# Refining a minibinder against a bacterial chemotaxis protein

The target is a chemotaxis protein from Pseudomonadota, or possibly one domain of it. Its site combines helices with a stretch of loop and strand near the N-terminus.

Target sequence: MKNHLWKIEWRDAMSVGIDEIDEDHKIFAGLINDLNEAIVERMDLEELKRLLDLIVDDAVQHFDHEERLFAQWHYPDAPVHALRHAEAIKDVLAIKARVENSDLQTEWIEGGMEIKDILINHLITEDMKYAKYYRDNLKGREATF

Starting binder, 94 residues: GVTVLVSDSVGINVSKEVKVIGDYLEEEFGDGLIIIIKSAKKLPSEPDDVYTHFKFILRVKDGDDIYLFMIDLYIDKEDEKPFIPSYYPEKINN

All structures and binding effects here are computed, not measured. Each design makes replacements in the parent, the best binder so far, and is compared with it.

## Design 1: Y74R

Is the Y74R variant a stronger or weaker binder than the parent?

Prediction: Much weaker. Binder Y74, on strand 4, hydrogen-bonds to target N121 and rests against I124. With arginine, no reliable complex emerges. A flexible, charged side chain probably substitutes poorly for a ring beside isoleucine.

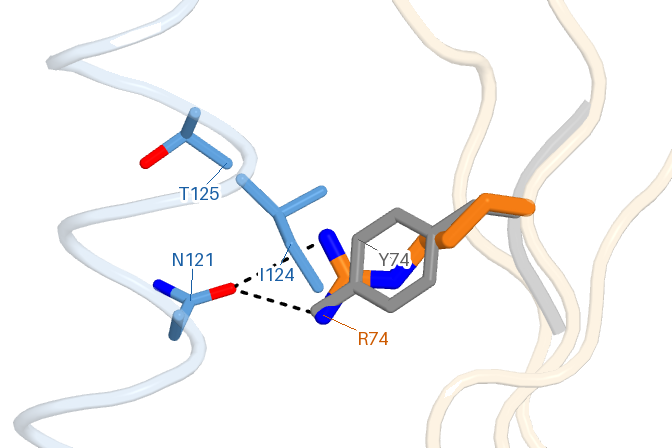
Y74R near target N121, I124 and T125, with the old side chain gray, the new one orange and target residues blue. Dashes in these pictures mark polar contacts in a single prediction; the discussion ignores those that don't recur across predictions.

## Design 2: Y51F

Which way does Y51F move binding?

Prediction: Sharply upward. On binder strand 3, phenylalanine keeps tyrosine's packing against target I124 and M128 but gives up a hydrogen bond to the A13 backbone. This greasy patch may prefer a ring with no hydroxyl to bury. This design becomes the parent.

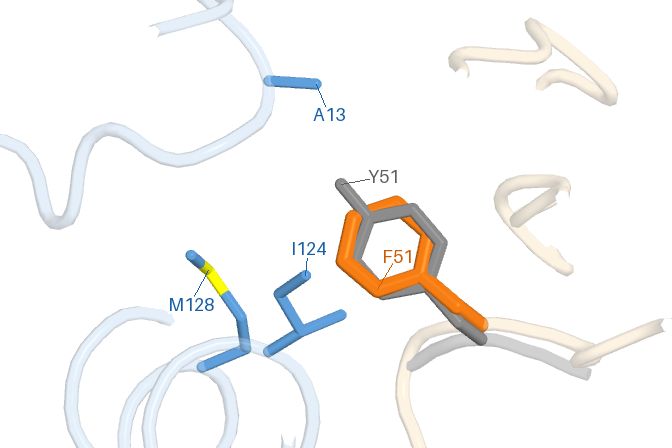
Y51F beside target A13, I124 and M128.

## Design 3: V50Y+D72N

If you try V50Y+D72N, what outcome should you anticipate?

Prediction: A steep decline. Binder V50 lies in a loop against target M128, while binder D72, on strand 4, sits near the similarly charged target D117. The variant has no dependable pose. Tyrosine may be too bulky, but neither replacement can be blamed individually.

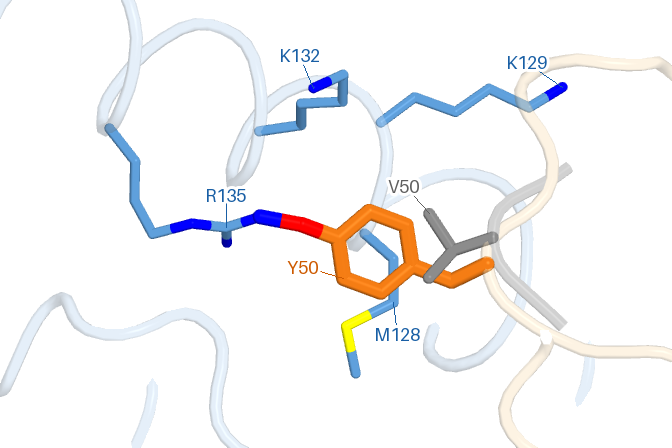
V50Y with target M128, K129, K132 and R135.

## Design 4: F29T

Does F29T make the binder bind better?

Prediction: No, it binds far worse. F29, on binder helix 1, presses against target M1, whereas threonine makes no lasting contact. Binder L33, V60 and D62 also lose M1. The ring seems to anchor a pocket for this methionine, and salt bridges gained elsewhere do not compensate.

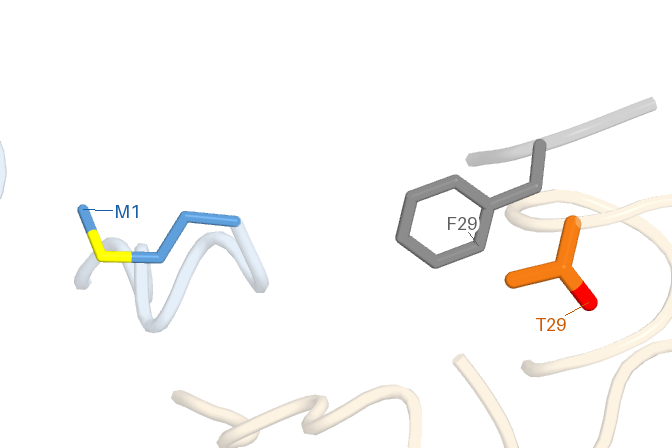
F29T next to target M1.

## Design 5: Y74W+S86F

Is Y74W+S86F the better binder here?

Prediction: Yes, better. Binder W74 trades tyrosine's hydrogen bond to target N121 for packing across N121, I124 and T125. On binder strand 6, S86 touches target I8, while F86 leans on K116. Larger rings plausibly bury more surface, though their contributions cannot be separated. Both carry forward into the new parent.

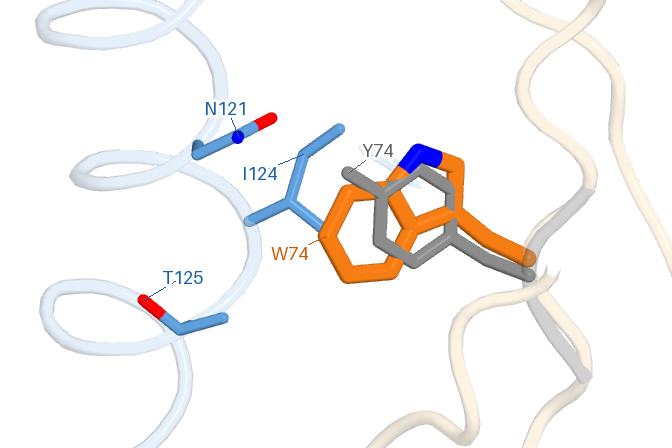
Y74W against target N121, I124 and T125.

## Design 6: E46D+P82Q

Is E46D+P82Q a weaker or stronger partner for the target?

Prediction: Weaker, it appears. Neither binder E46, in a loop, nor P82, on strand 5, holds a steady contact in the parent. D46 grazes target K129, and Q82 meets target A13 and hydrogen-bonds to its backbone. However, binder I84 loses its backbone bond to target R11, so the new contacts may come at the expense of local alignment.

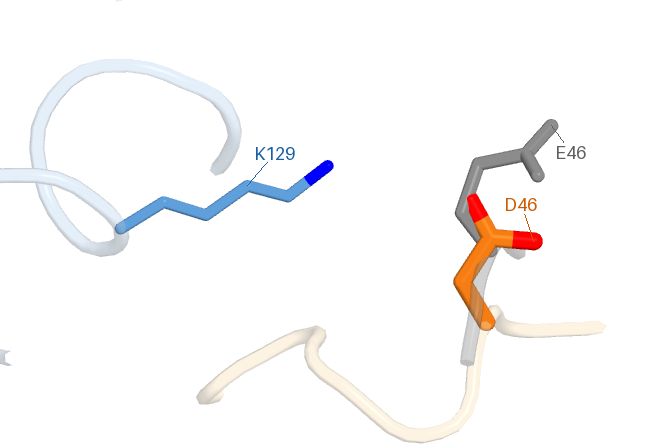
E46D near target K129.

## Design 7: Y88H

Does Y88H give a stronger or weaker binder than the parent?

Prediction: Neither, about on par. On binder strand 6, histidine keeps tyrosine's hydrogen bond to target H4 and its packing with H4, W6 and M113, losing only I109. A smaller ring seems sufficient here, but the parent stays.

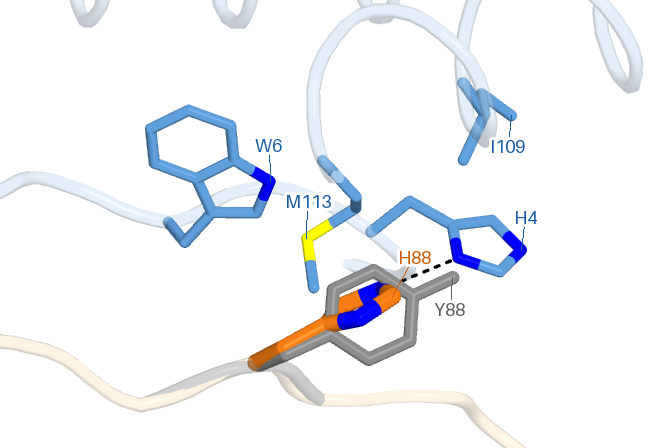
Y88H among target H4, W6, I109 and M113.

## Design 8: E28F+K91Q

In which direction does binding change with E28F+K91Q?

Prediction: Steeply downward. On binder helix 1, F28 removes a negative charge near target E9 but hardly reaches it. On strand 6, Q91 loses lysine's packing and backbone bond with target N3. Backbone bonds to target M1 and H4 also vanish, suggesting a looser hold on the N-terminus, for which either replacement could be responsible.

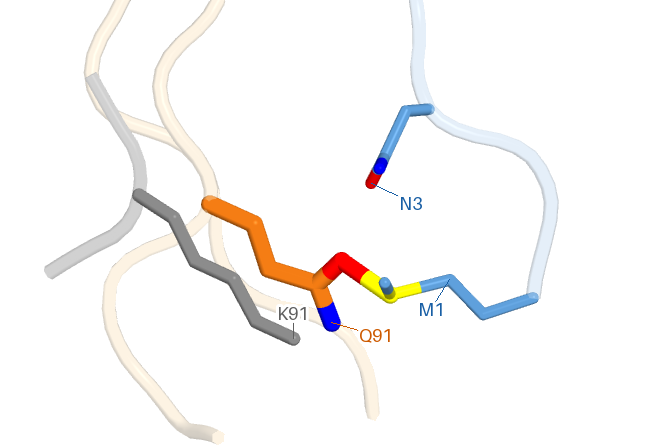
K91Q near target M1 and N3.

## Design 9: F51L+P85G

What should you expect from F51L+P85G?

Prediction: A large decline. In the parent, binder F51 contacts target A13, I124 and M128, and the loop residue P85 pairs its backbone with target E9. The variant cannot be placed with confidence. Leucine may underfill the patch, glycine may slacken the loop, or both.

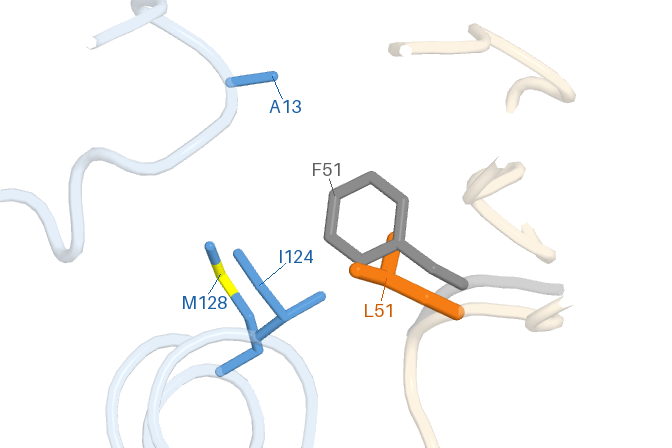
F51L with target A13, I124 and M128.

## Design 10: F83H

Does F83H improve binding?

Prediction: No, it binds much worse. F83, on binder strand 5, nestles among target R11, A13, M14 and I124. Histidine yields no trustworthy arrangement, probably because a smaller, polar ring suits this largely nonpolar pocket poorly.

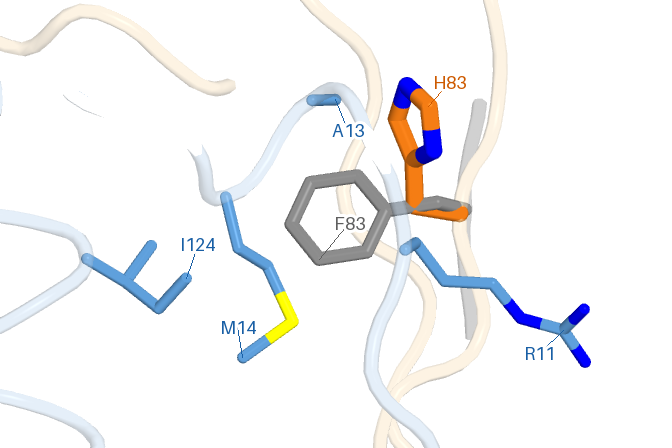
F83H among target R11, A13, M14 and I124.

## Design 11: E46D

Does E46D alone make the better binder?

Prediction: No, a comparable one. Binder D46 forms a salt bridge with target K129 where glutamate has no stable contact. Binder D48 already pairs with that lysine, so another acid may add little. The parent stays, and the result points to P82Q as the liability in design 6.

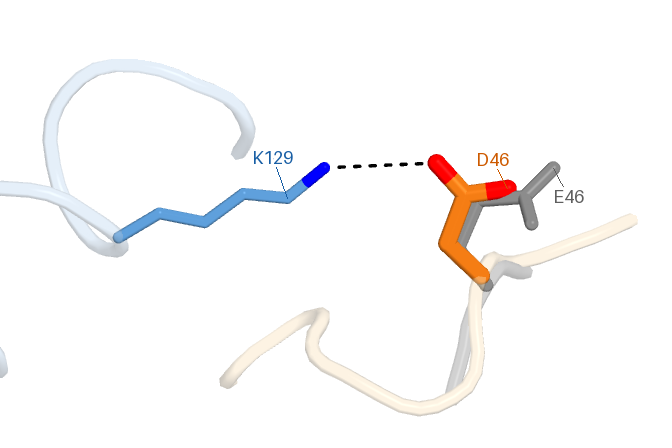
E46D beside target K129.

## Design 12: Y24F+F51W

Is Y24F+F51W a weaker or stronger partner?

Prediction: Far weaker, it appears. On binder helix 1, Y24 brushes target E9 and R11, and F24 brushes only R11. Binder W51 meets target A13, I124 and M128 just as phenylalanine does. These contacts do not explain the drop, though tryptophan's bulk or the missing hydroxyl could matter.

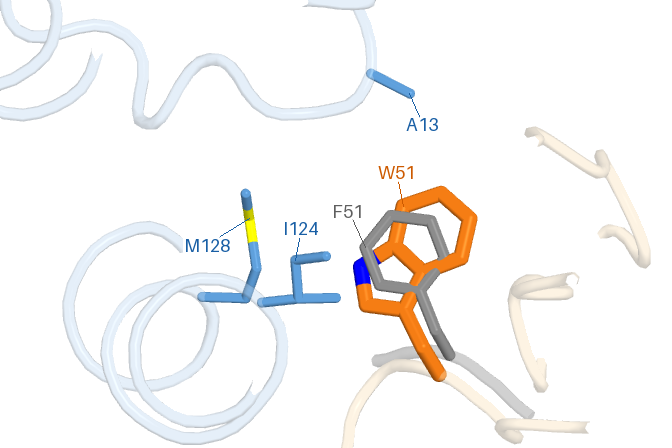
F51W against target A13, I124 and M128.

## Design 13: F29H+D48S

Is F29H+D48S stronger or weaker than the parent?

Prediction: Much weaker. The replacements remove the binder phenylalanine lying against target M1 and the loop aspartate that bridges to target K129, and no convincing complex results. Either loss could matter, although design 4 also suggests that position 29 dislikes polar side chains.

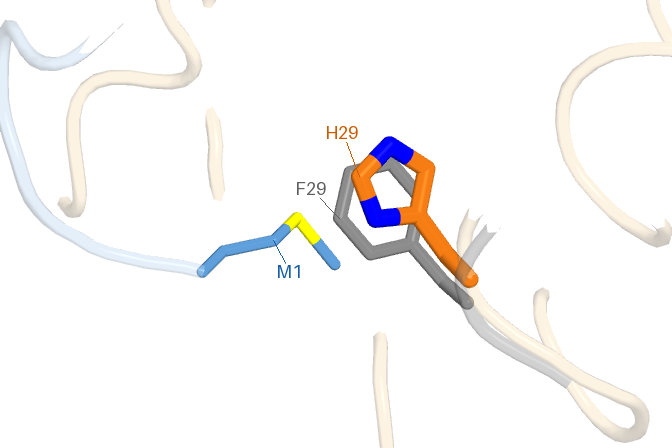
F29H near target M1, with the variant laid onto the parent's pose.

## Design 14: E28K+P89K

Where does E28K+P89K take binding?

Prediction: Upward. Binder K28 turns a likely repulsion with target E9 into a salt bridge. On strand 6, binder P89 touches target L5 and pairs with the H4 backbone. K89 instead pairs with the L5 backbone, hydrogen-bonds to the K2 backbone and lies along M1 and N3.

Unlike proline, lysine offers a backbone NH for strand pairing. Both replacements plausibly help, though neither is tested alone, and both enter the new parent.

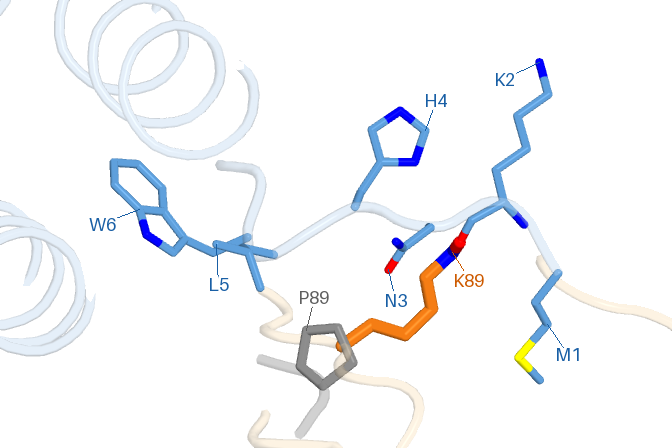
P89K along target M1 through W6.

## Design 15: P82Q

What outcome would you anticipate from P82Q alone?

Prediction: A severe decline. Binder P82 has no consistent contact, and Q82 only skims target A13. Binder F83 and I84 gain contacts nearby, while Y24 loses its hydrogen bond to target E9 and K28 its packing there. Proline may matter by shaping the backbone that positions its neighbours.

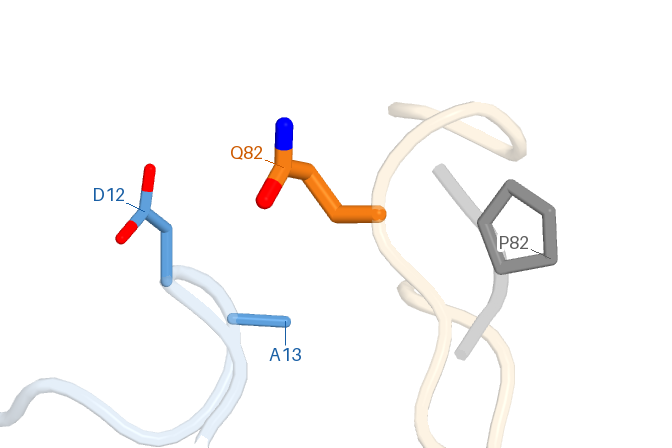
P82Q near target D12 and A13, with the parent laid onto the new pose.

## Design 16: F51L+K89M

Does F51L+K89M bind the target better?

Prediction: No, it binds worse. Binder L51 still touches target I124 and M128. Binder M89 keeps the backbone pairing with target L5 but loses lysine's contacts with M1, K2 and N3. Those losses are a plausible cause, though leucine's smaller surface may also contribute.

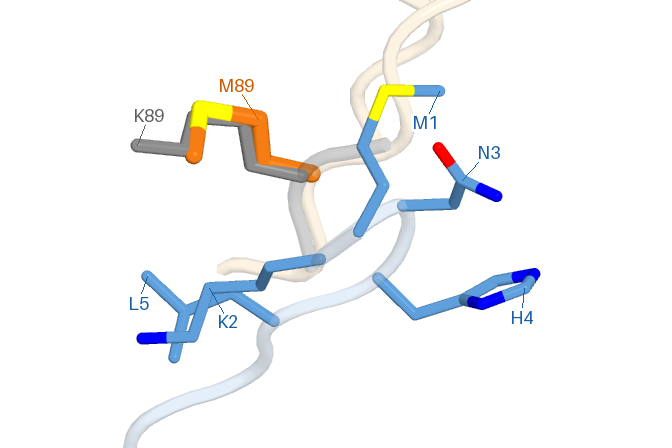
K89M along target M1 through L5.

## Design 17: P82Q+Y88H

Is P82Q+Y88H the better binder here?

Prediction: No, far worse. Binder Q82 again only grazes target A13, and H88 keeps target W6 and M113 but loses L5. Binder K55 also loses its salt bridge to target D117. P82Q is the likelier cause, since it is costly alone and Y88H is neutral in an earlier parent.

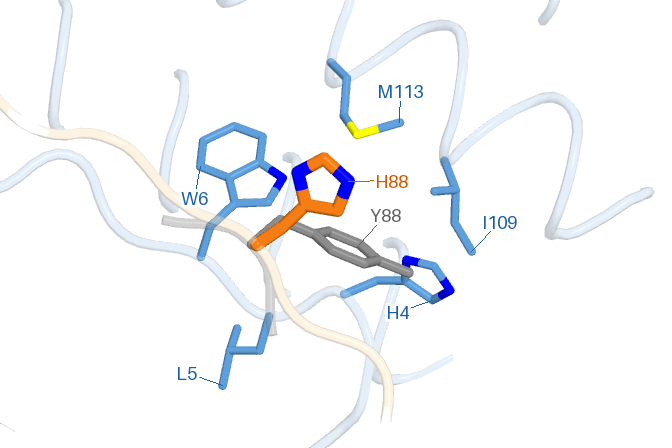
Y88H with target H4, L5, W6, I109 and M113.

## What this target wants from a binder

Design 14 is the best overall, carrying E28K+Y51F+Y74W+S86F+P89K. Its modelled interface is confident, and it is predicted to bind far better than the start.

Final sequence: GVTVLVSDSVGINVSKEVKVIGDYLEEKFGDGLIIIIKSAKKLPSEPDDVFTHFKFILRVKDGDDIYLFMIDLWIDKEDEKPFIPFYYKEKINN

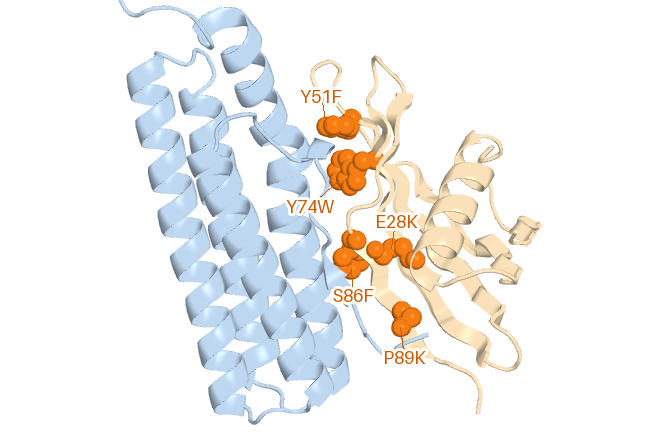
The whole final complex, with the target pale blue, the binder pale orange and side chains that differ from the start as orange spheres.

The predictions favor aromatic rings over the target's nonpolar surface. Binder F51, W74 and F83 converge on target I124, F29 holds target M1, and F86 and Y88 cover target W6 and M113. Position 88 also tolerates histidine in the one parent where it is tried alone.

Around these rings, the predictions favor complementary charges, with binder K28 facing target E9 and acidic binder residues 46, 48 and 49 facing target K129. They also favor backbone pairing of binder P85, Y87 and K89 with target E9, K7 and L5.

The clearest things to avoid, by these predictions, are a small polar residue at binder position 29, tyrosine's hydroxyl at 51, arginine at 74, histidine at 83 and glutamine in place of P82. Leucine and tryptophan at 51 also fare poorly, though each is seen only alongside another replacement.